Interviewer: A tryptophan stands among the leucines of the target's first helix, in the site this binder covers. The target is archaeal translation initiation factor 2 subunit beta, and the binder is a three-helix miniprotein of 64 residues.

Target sequence: MEQGYNELLDRAWGSLPDNLKEHSRFEIPKADTFIEGNQTTIRNFNEIANALGRDPKYLMTYLFKELAAPGVYDGNRVVIQRVLKQGVIEQKINAYALEYVICHECQRPDTEIAELAGQKIIKCQACGAWKPMRRIK

Starting binder: NMRRLMRLFRRLKRMLARGPAVSDEERLRFAEEVLDGAERATSEAEQLMLIRMIPMARRMPPAQ

Structure prediction before any mutation:
């Protein structure tokens, strides 16, 4: 009897020790998006940025550039001047997390943006690895 | 073991980049390997890798 993708992931999750789950939990909320006219709004933008451990302005800058669309951030939500499906927005959030948040050496999300000799770096607080921050075009 | 889990994480990264284009068959194969890895994991390091991997895997968008 075959189970679906999410059911298999849930079984895998359930087989892991509960005490470790609290220590290493990294869950990004799904984007709460809706389209109105020619605009797309992300209502829970701060929640997403907080889960990534990043200042919302870093995530905003990345998204506007990667989506090739201008937008505004009002301190809580983002309005983008383009019609975008939720899945497109989720792909960009995933890409941001993989490039700028998850450590390339140990795969832990315990990273921060710091400066070294005047250059911005991504430094992992768990394993100490660091790399130059890729410039967001 | 850890090398297998590292390869699975890299595979997940590629799948997330492709998003809706990833077939249901490829998704199921990946999830089966994750489950197998979770059932076989014996070290804390292996278990923590899976604990980081699974929440990201849940972010896979629906297939086209």
């Amino acid at each position: 009897m075959e189970q679906g993708y999410n059911e298999l992931l849930d079984r895998a999750w359930g087989s892991l020790p509960d005490n470790l789950k609290e220590h290493s939990r990294f869950e990004i909320p799904k984007a709460d998006t809706f389209i109105e006219g020619n605009q797309t709004t992300i209502r829970n933008f701060n929640e997403i940025a907080n889960a990534l451990g990043r200042d919302p302005k870093y995530l905003m800058t990345y998204l506007f550039k990667e989506l090739a669309a201008p937008g505004v951030y009002d301190g809580n939500r983002v309005v983008i001047q383009r019609v975008l499906k939720q899945g497109v927005i989720e792909q960009k959030i995933n890409a941001y997390a993989l490039e700028y948040v998850i450590c390339h050496e140990c795969q832990r999300p315990d990273t921060e943006i710091a400066e070294l000799a005047g250059q911005k770096i991504i430094k992992c607080q768990a394993c100490g690895a660091w790399k130059p921050m890729r410039r967001i075009k | 073991n850890m090398r297998r889990l590292m390869r699975l994480f890299r595979r997940l990264k590629r799948m997330l980049a492709r998003g809706p284009a990833v077939s249901d068959e490829e998704r199921l194969r990946f999830a089966e390997e994750v489950l197998d890895g979770a059932e076989r994991a014996t070290s804390e390091a292996e278990q923590l890798m899976l604990i980081r991997m699974i929440p990201m895997a849940r972010r896979m968008p629906p297939a086209q």

How should the comparisons be read?

Designer: The structures are computed, and every effect on binding is a prediction drawn from them, with nothing measured. Each variant mutates the incumbent, the best binder so far, and is compared with it.

Interviewer: Is R59Q, in the binder's third helix, predicted to strengthen or weaken binding?

Designer: To weaken it greatly. The arginine hydrogen bonds to the backbone of target I28 and P29 and to N94, and forms a salt bridge with E90. Glutamine, shorter and neutral, only grazes target Q91. It probably lacks the reach and charge to hold that network.

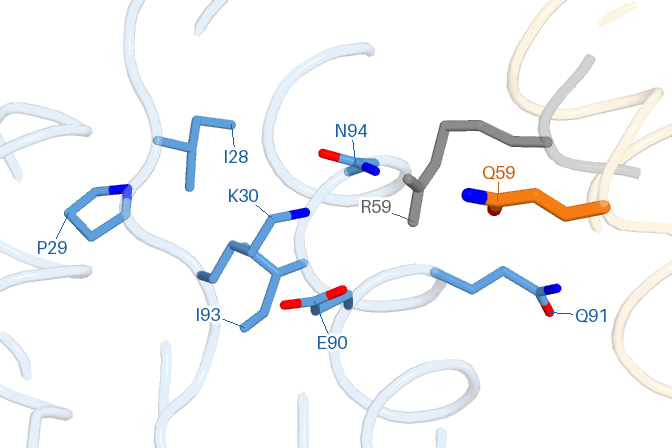
R59Q near target I28, P29, E90 and N94, with the old side chain gray, the new one orange and target residues blue. The close-ups each come from a single predicted structure, whose polar contacts are dashed; a bond that most other predictions lack is treated as absent in the text.

Interviewer: Is the binder worse after F30W, in its second helix?

Designer: Yes, it is predicted to bind worse. Tryptophan rests against target Y5, which phenylalanine only brushes, but binder V34 loses target L9. The larger ring may disturb the packing nearby.

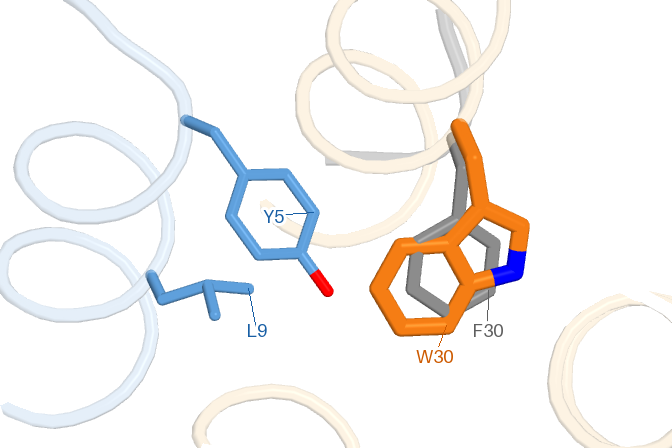
F30W beside target Y5 and L9.

Interviewer: Any binding benefit from R59I?

Designer: None, it is a large predicted liability. Isoleucine lies against target F26, N94, L98 and I102, but gives up the arginine's hydrogen bonds and salt bridge. Nonpolar contact seems a poor substitute for them here.

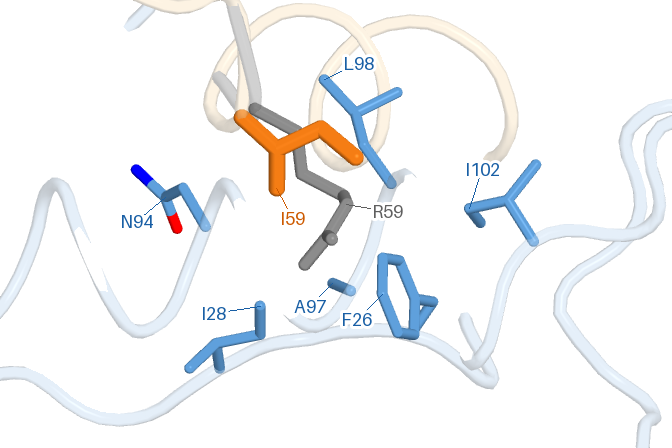
R59I among target F26, N94, L98 and I102, with the old binder laid onto the new pose.

Interviewer: With A17I, A31V and E39K together, is binding tighter or looser?

Designer: Tighter, by prediction, and this becomes the incumbent. On the binder's first helix, I17 keeps a backbone hydrogen bond to target Q91 and adds contact with A95 and L98. On the second, V31 reaches target L9 as well as Y5 and L8. Binder K39 replaces a salt bridge to target R11 with a like charge nearby. Fuller hydrophobic packing plausibly outweighs that repulsion, but no single mutation can take the credit.

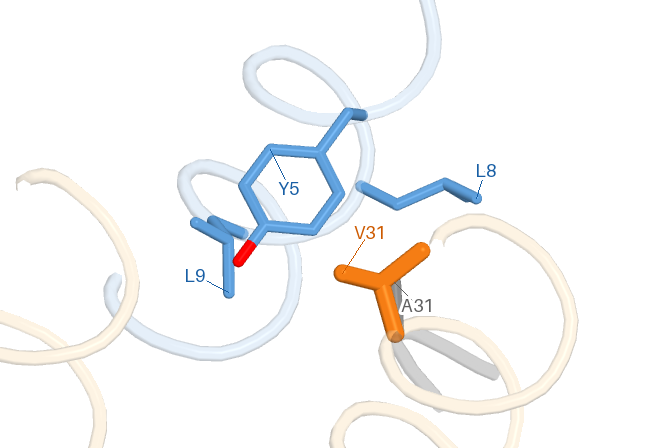
A31V beside target Y5, L8 and L9.

Interviewer: Are F9H, L28V and R58E predicted to strengthen or weaken binding?

Designer: To weaken it severely, with no reliable placement of the binder. In the incumbent, F9 touches target Q107, L28 touches target M1, and R58 pairs with target D10. Glutamate could repel that aspartate, though there is no dependable structure to confirm it.

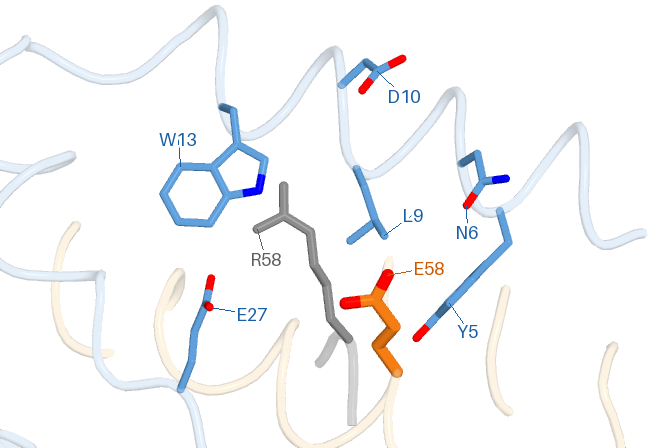
R58E with target L9, D10, W13 and E27.

Interviewer: Is the binder worse after K13H, I17N and R52M?

Designer: Yes, predicted binding is far worse. Binder H13 stays against target L98 but lacks the lysine's hydrogen bond to Q107, and binder N17 loses target A95 and L98. Binder M52 removes a like charge near target R108 and meets F26, I102 and Q107. Any relief there seems too small to offset the first helix's losses.

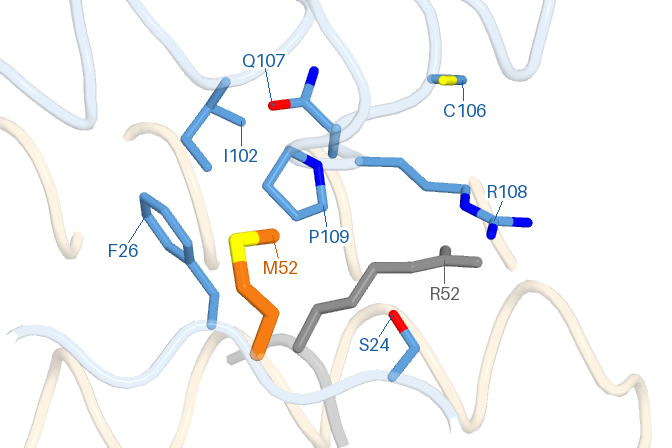
R52M among target F26, I102, Q107 and R108.

Interviewer: Any benefit from L28F, I54A and R58Q?

Designer: None. They are a major predicted liability, and the bound arrangement is uncertain. The incumbent's I54 nestles against target L9, A12 and W13, a patch alanine would probably underfill. Glutamine cannot keep the salt bridge to target D10, and phenylalanine adds bulk near target M1. Any of these could contribute.

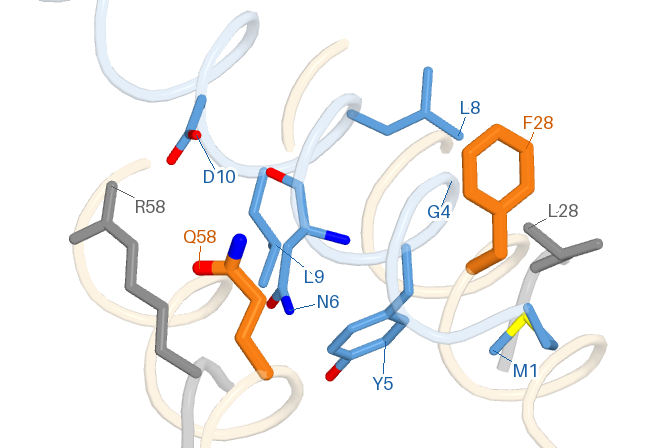
R58Q and L28F near target M1, Y5 and D10, with the variant laid onto the earlier design's pose.

Interviewer: Does the variant with D24H, R58N and R59L bind more tightly or more loosely?

Designer: Much more loosely, in the prediction, and it finds no trustworthy position on the target. The incumbent's D24 touches target M1, while its R58 and R59 pair with target D10 and E90. Removing both positive charges is a plausible cause, though the mutations are not separated.

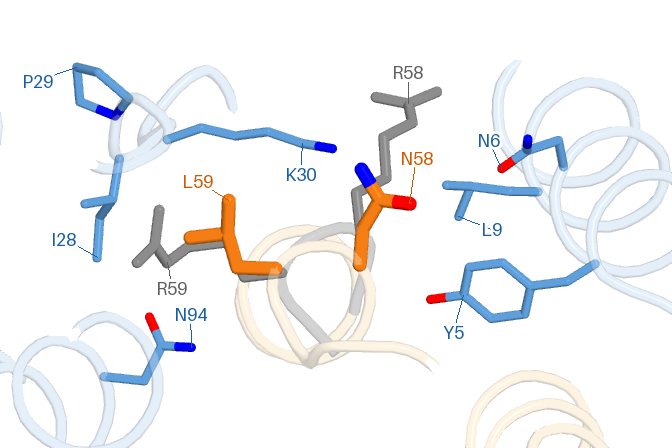
R59L and R58N with target Y5, L9, I28 and N94.

Interviewer: Is the binder worse after F9H alone?

Designer: No, it is expected to bind about the same, and the incumbent stays. Either ring lies against target Q107. That suggests the earlier loss with F9H, L28V and R58E comes from the other two mutations or from the combination.

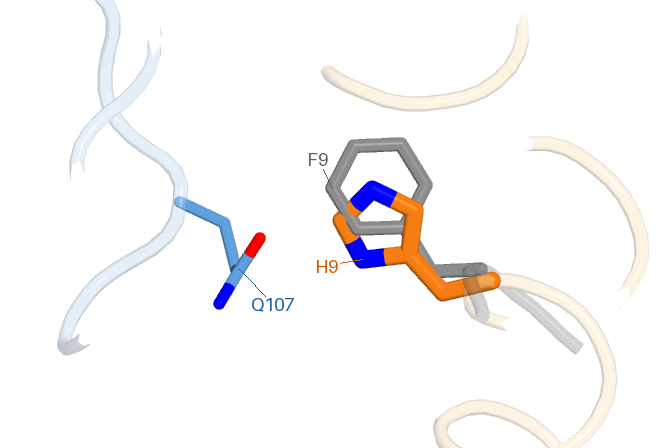
F9H beside target Q107.

Interviewer: Any benefit from L28F alone?

Designer: None, the predicted cost is large. Leucine, on the second helix, touches target M1, whereas phenylalanine meets G4 and Y5. On the binder's first helix, K13 and I17 lose their hydrogen bonds to target Q107 and Q91. The ring may shift how the whole binder sits.

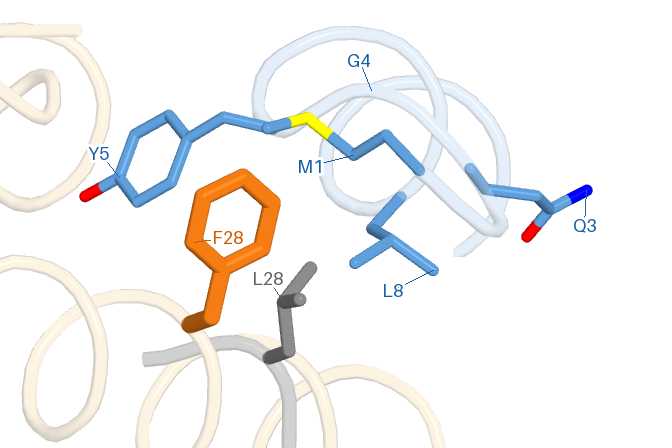
L28F near target M1, G4 and Y5.

Interviewer: Is P61Y, in the loop after the third helix, predicted to strengthen or weaken binding?

Designer: To weaken it. Proline touches target G87 and Q91, while tyrosine keeps only G87. Backbone hydrogen bonds from binder R18 to target Q91 and from binder R59 to target N94 also go. Proline's rigidity may help position this end of the binder.

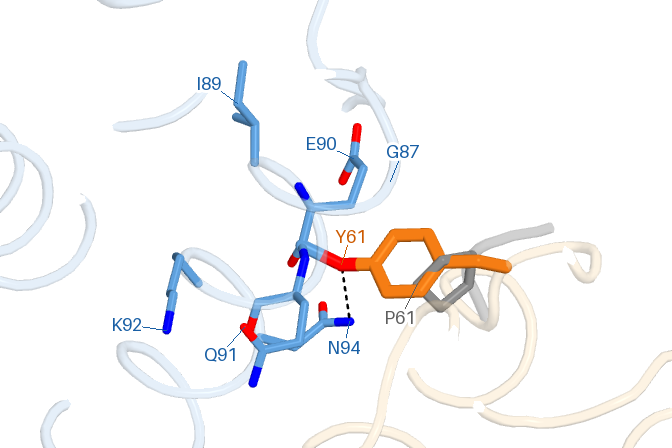
P61Y near target G87, Q91 and N94.

Interviewer: Is the binder worse after I17P, M56I and A57Y?

Designer: Yes, far worse as modelled. Binder P17 loses target A95 and L98, and binder I56 trades target F26 for L98 and I102. Binder Y57 keeps target L9 but loses the backbone hydrogen bond to Y5. Proline may strain the first helix and tyrosine may crowd the interface, but their shares are unknown.

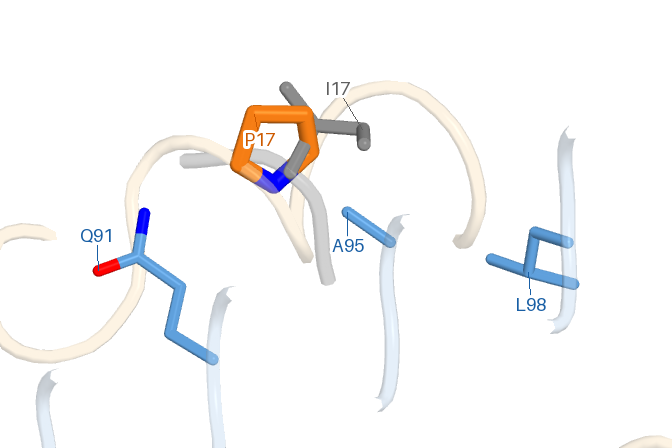
I17P beside target Q91, A95 and L98.

Interviewer: Any benefit from A57V?

Designer: None. It is a severe predicted liability, leaving no credible bound arrangement. The alanine, on the third helix, sits against target L9 with a backbone hydrogen bond to Y5. So close an approach probably leaves little room for a branched side chain, which also fits the variant containing A57Y.

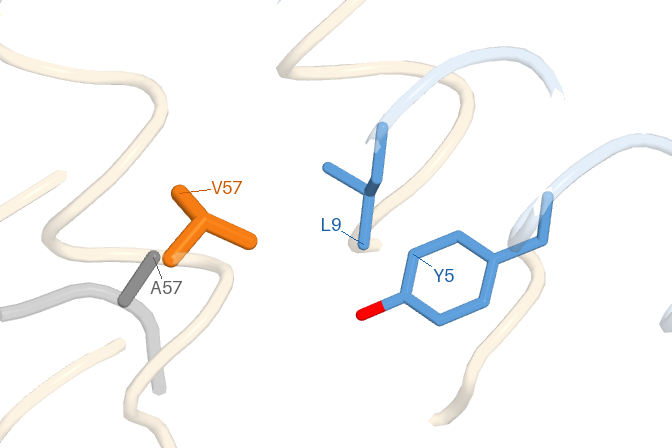
A57V beside target Y5 and L9.

Interviewer: With I17A, V22A and D24P, is binding tighter or looser?

Designer: Predicted binding is much looser. Binder A17 keeps its backbone bond to target Q91 but loses A95 and L98, and binder P24 lets go of target M1. Binder position 22, in a loop, has no lasting contact either way. This fits a useful role for I17 without isolating it.

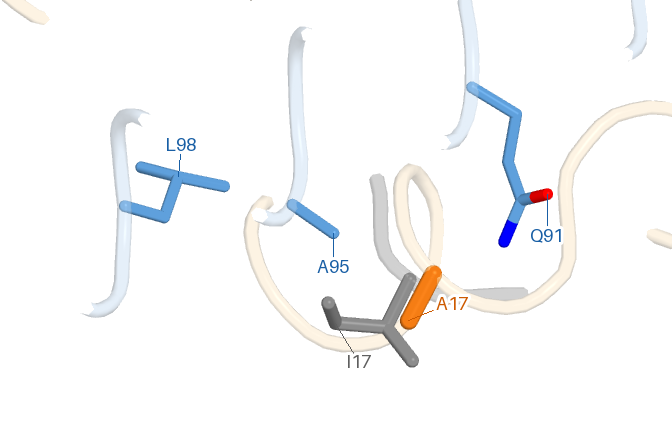
I17A beside target Q91, A95 and L98.

Interviewer: Is P61I predicted to strengthen or weaken binding?

Designer: To weaken it greatly. Isoleucine keeps target G87 and makes a backbone hydrogen bond to Q91, but binder R59 loses its bond to target P29, and binder I51 loses target S24. Both replacements for P61 disturb binder R59, hinting that loop shape matters, though the contacts hardly explain so large a drop.

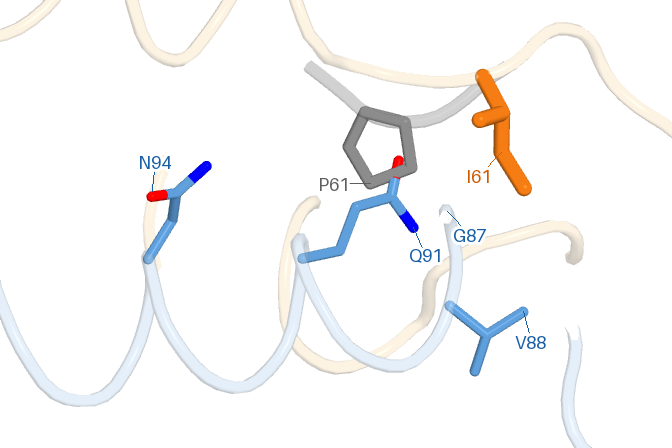
P61I near target G87, V88, Q91 and N94.

Interviewer: Is the binder worse after L50W, in the third helix?

Designer: No, it is predicted to bind better, and becomes the incumbent. Tryptophan lies against target L16, as leucine does. Binder A38 also gains target L16, binder P55 gains target F26, and binder P20 replaces P61 against target Q91, while binder I51 loses target S24. The broad ring may fill out the hydrophobic surface around target L16.

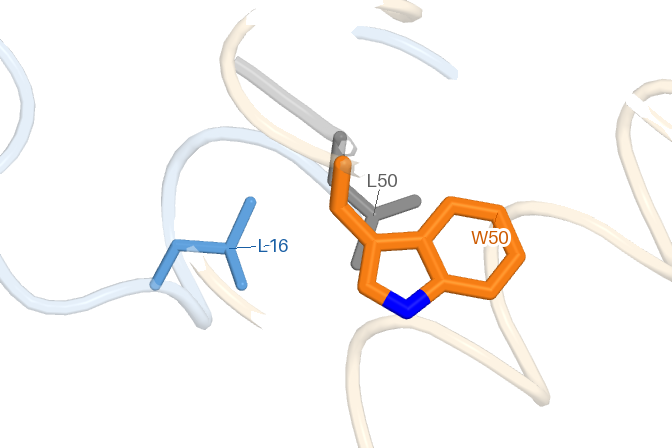
L50W beside target L16.

Interviewer: Any benefit from V31M, A38Y and R59T?

Designer: None, they carry a large predicted penalty. Binder M31 keeps target Y5, L8 and L9, while binder Y38 keeps target L16 and exchanges A12 for L20. Binder T59 still hydrogen bonds to target N94 but loses F26, I28 and the E90 salt bridge. That echoes the other R59 replacements, although the added bulk may also matter.

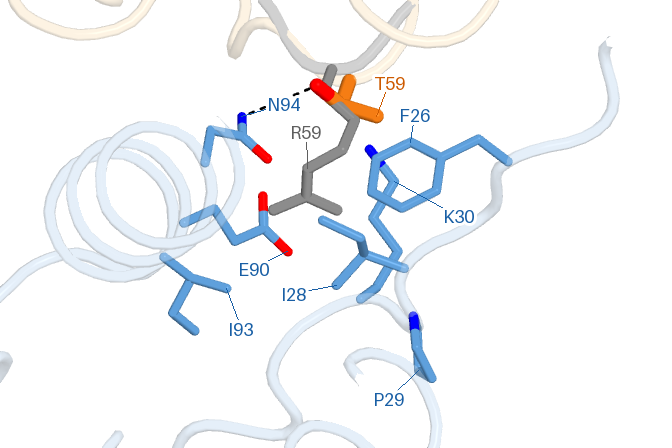
R59T among target F26, I28, E90 and N94.

Interviewer: Does the A38E variant bind more tightly or more loosely than the incumbent?

Designer: More loosely, as computed. Glutamate, on the second helix, keeps target A12 and L16 and adds a hydrogen bond to S15. However, binder R52 loses its bond to the backbone of target C106, and binder P55 and R59 lose target F26. A charge against this nonpolar patch may cost more than the new bond returns.

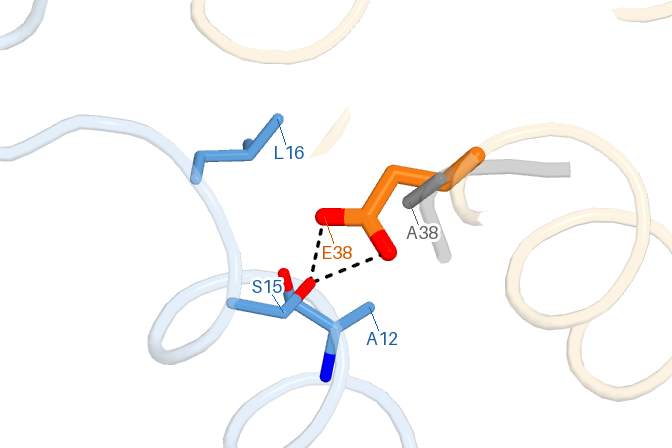
A38E beside target A12, S15 and L16.

Interviewer: Which design is best overall?

Designer: The one carrying A17I, A31V, E39K and L50W. It is predicted to bind better than the start, with a confidently modelled interface.

Final binder: NMRRLMRLFRRLKRMLIRGPAVSDEERLRFVEEVLDGAKRATSEAEQLMWIRMIPMARRMPPAQ

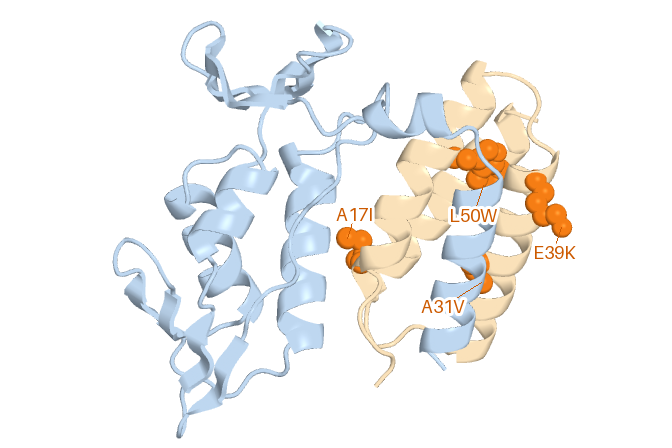
The whole final complex, with the target pale blue, the binder pale orange and side chains that differ from the start as orange spheres.

Interviewer: What does this target want from a binder?

Designer: The predictions favor a well-fitted hydrophobic face along target Y5, L8, L9, A12, W13, L16 and L20. Binder V31, L35, W50, I51 and I54 supply much of it, and I17 covers target A95 and L98. Of the retained mutations, only L50W shows its benefit alone.

They also favor arginine at binder position 59, long and charged enough to reach target E90, N94 and the I28 backbone. Binder R58 against target D10 and binder K13 against target Q107 look worth keeping, though that evidence comes from combined mutations. Binder position 9 accepts either phenylalanine or histidine.

Elsewhere on the binder, the predictions favor alanine at 38 and 57 and proline at 61, and disfavor bulkier residues at 28 and 30. Avoid gaining a local contact at the expense of the hydrogen bonds and packing across the rest of the interface.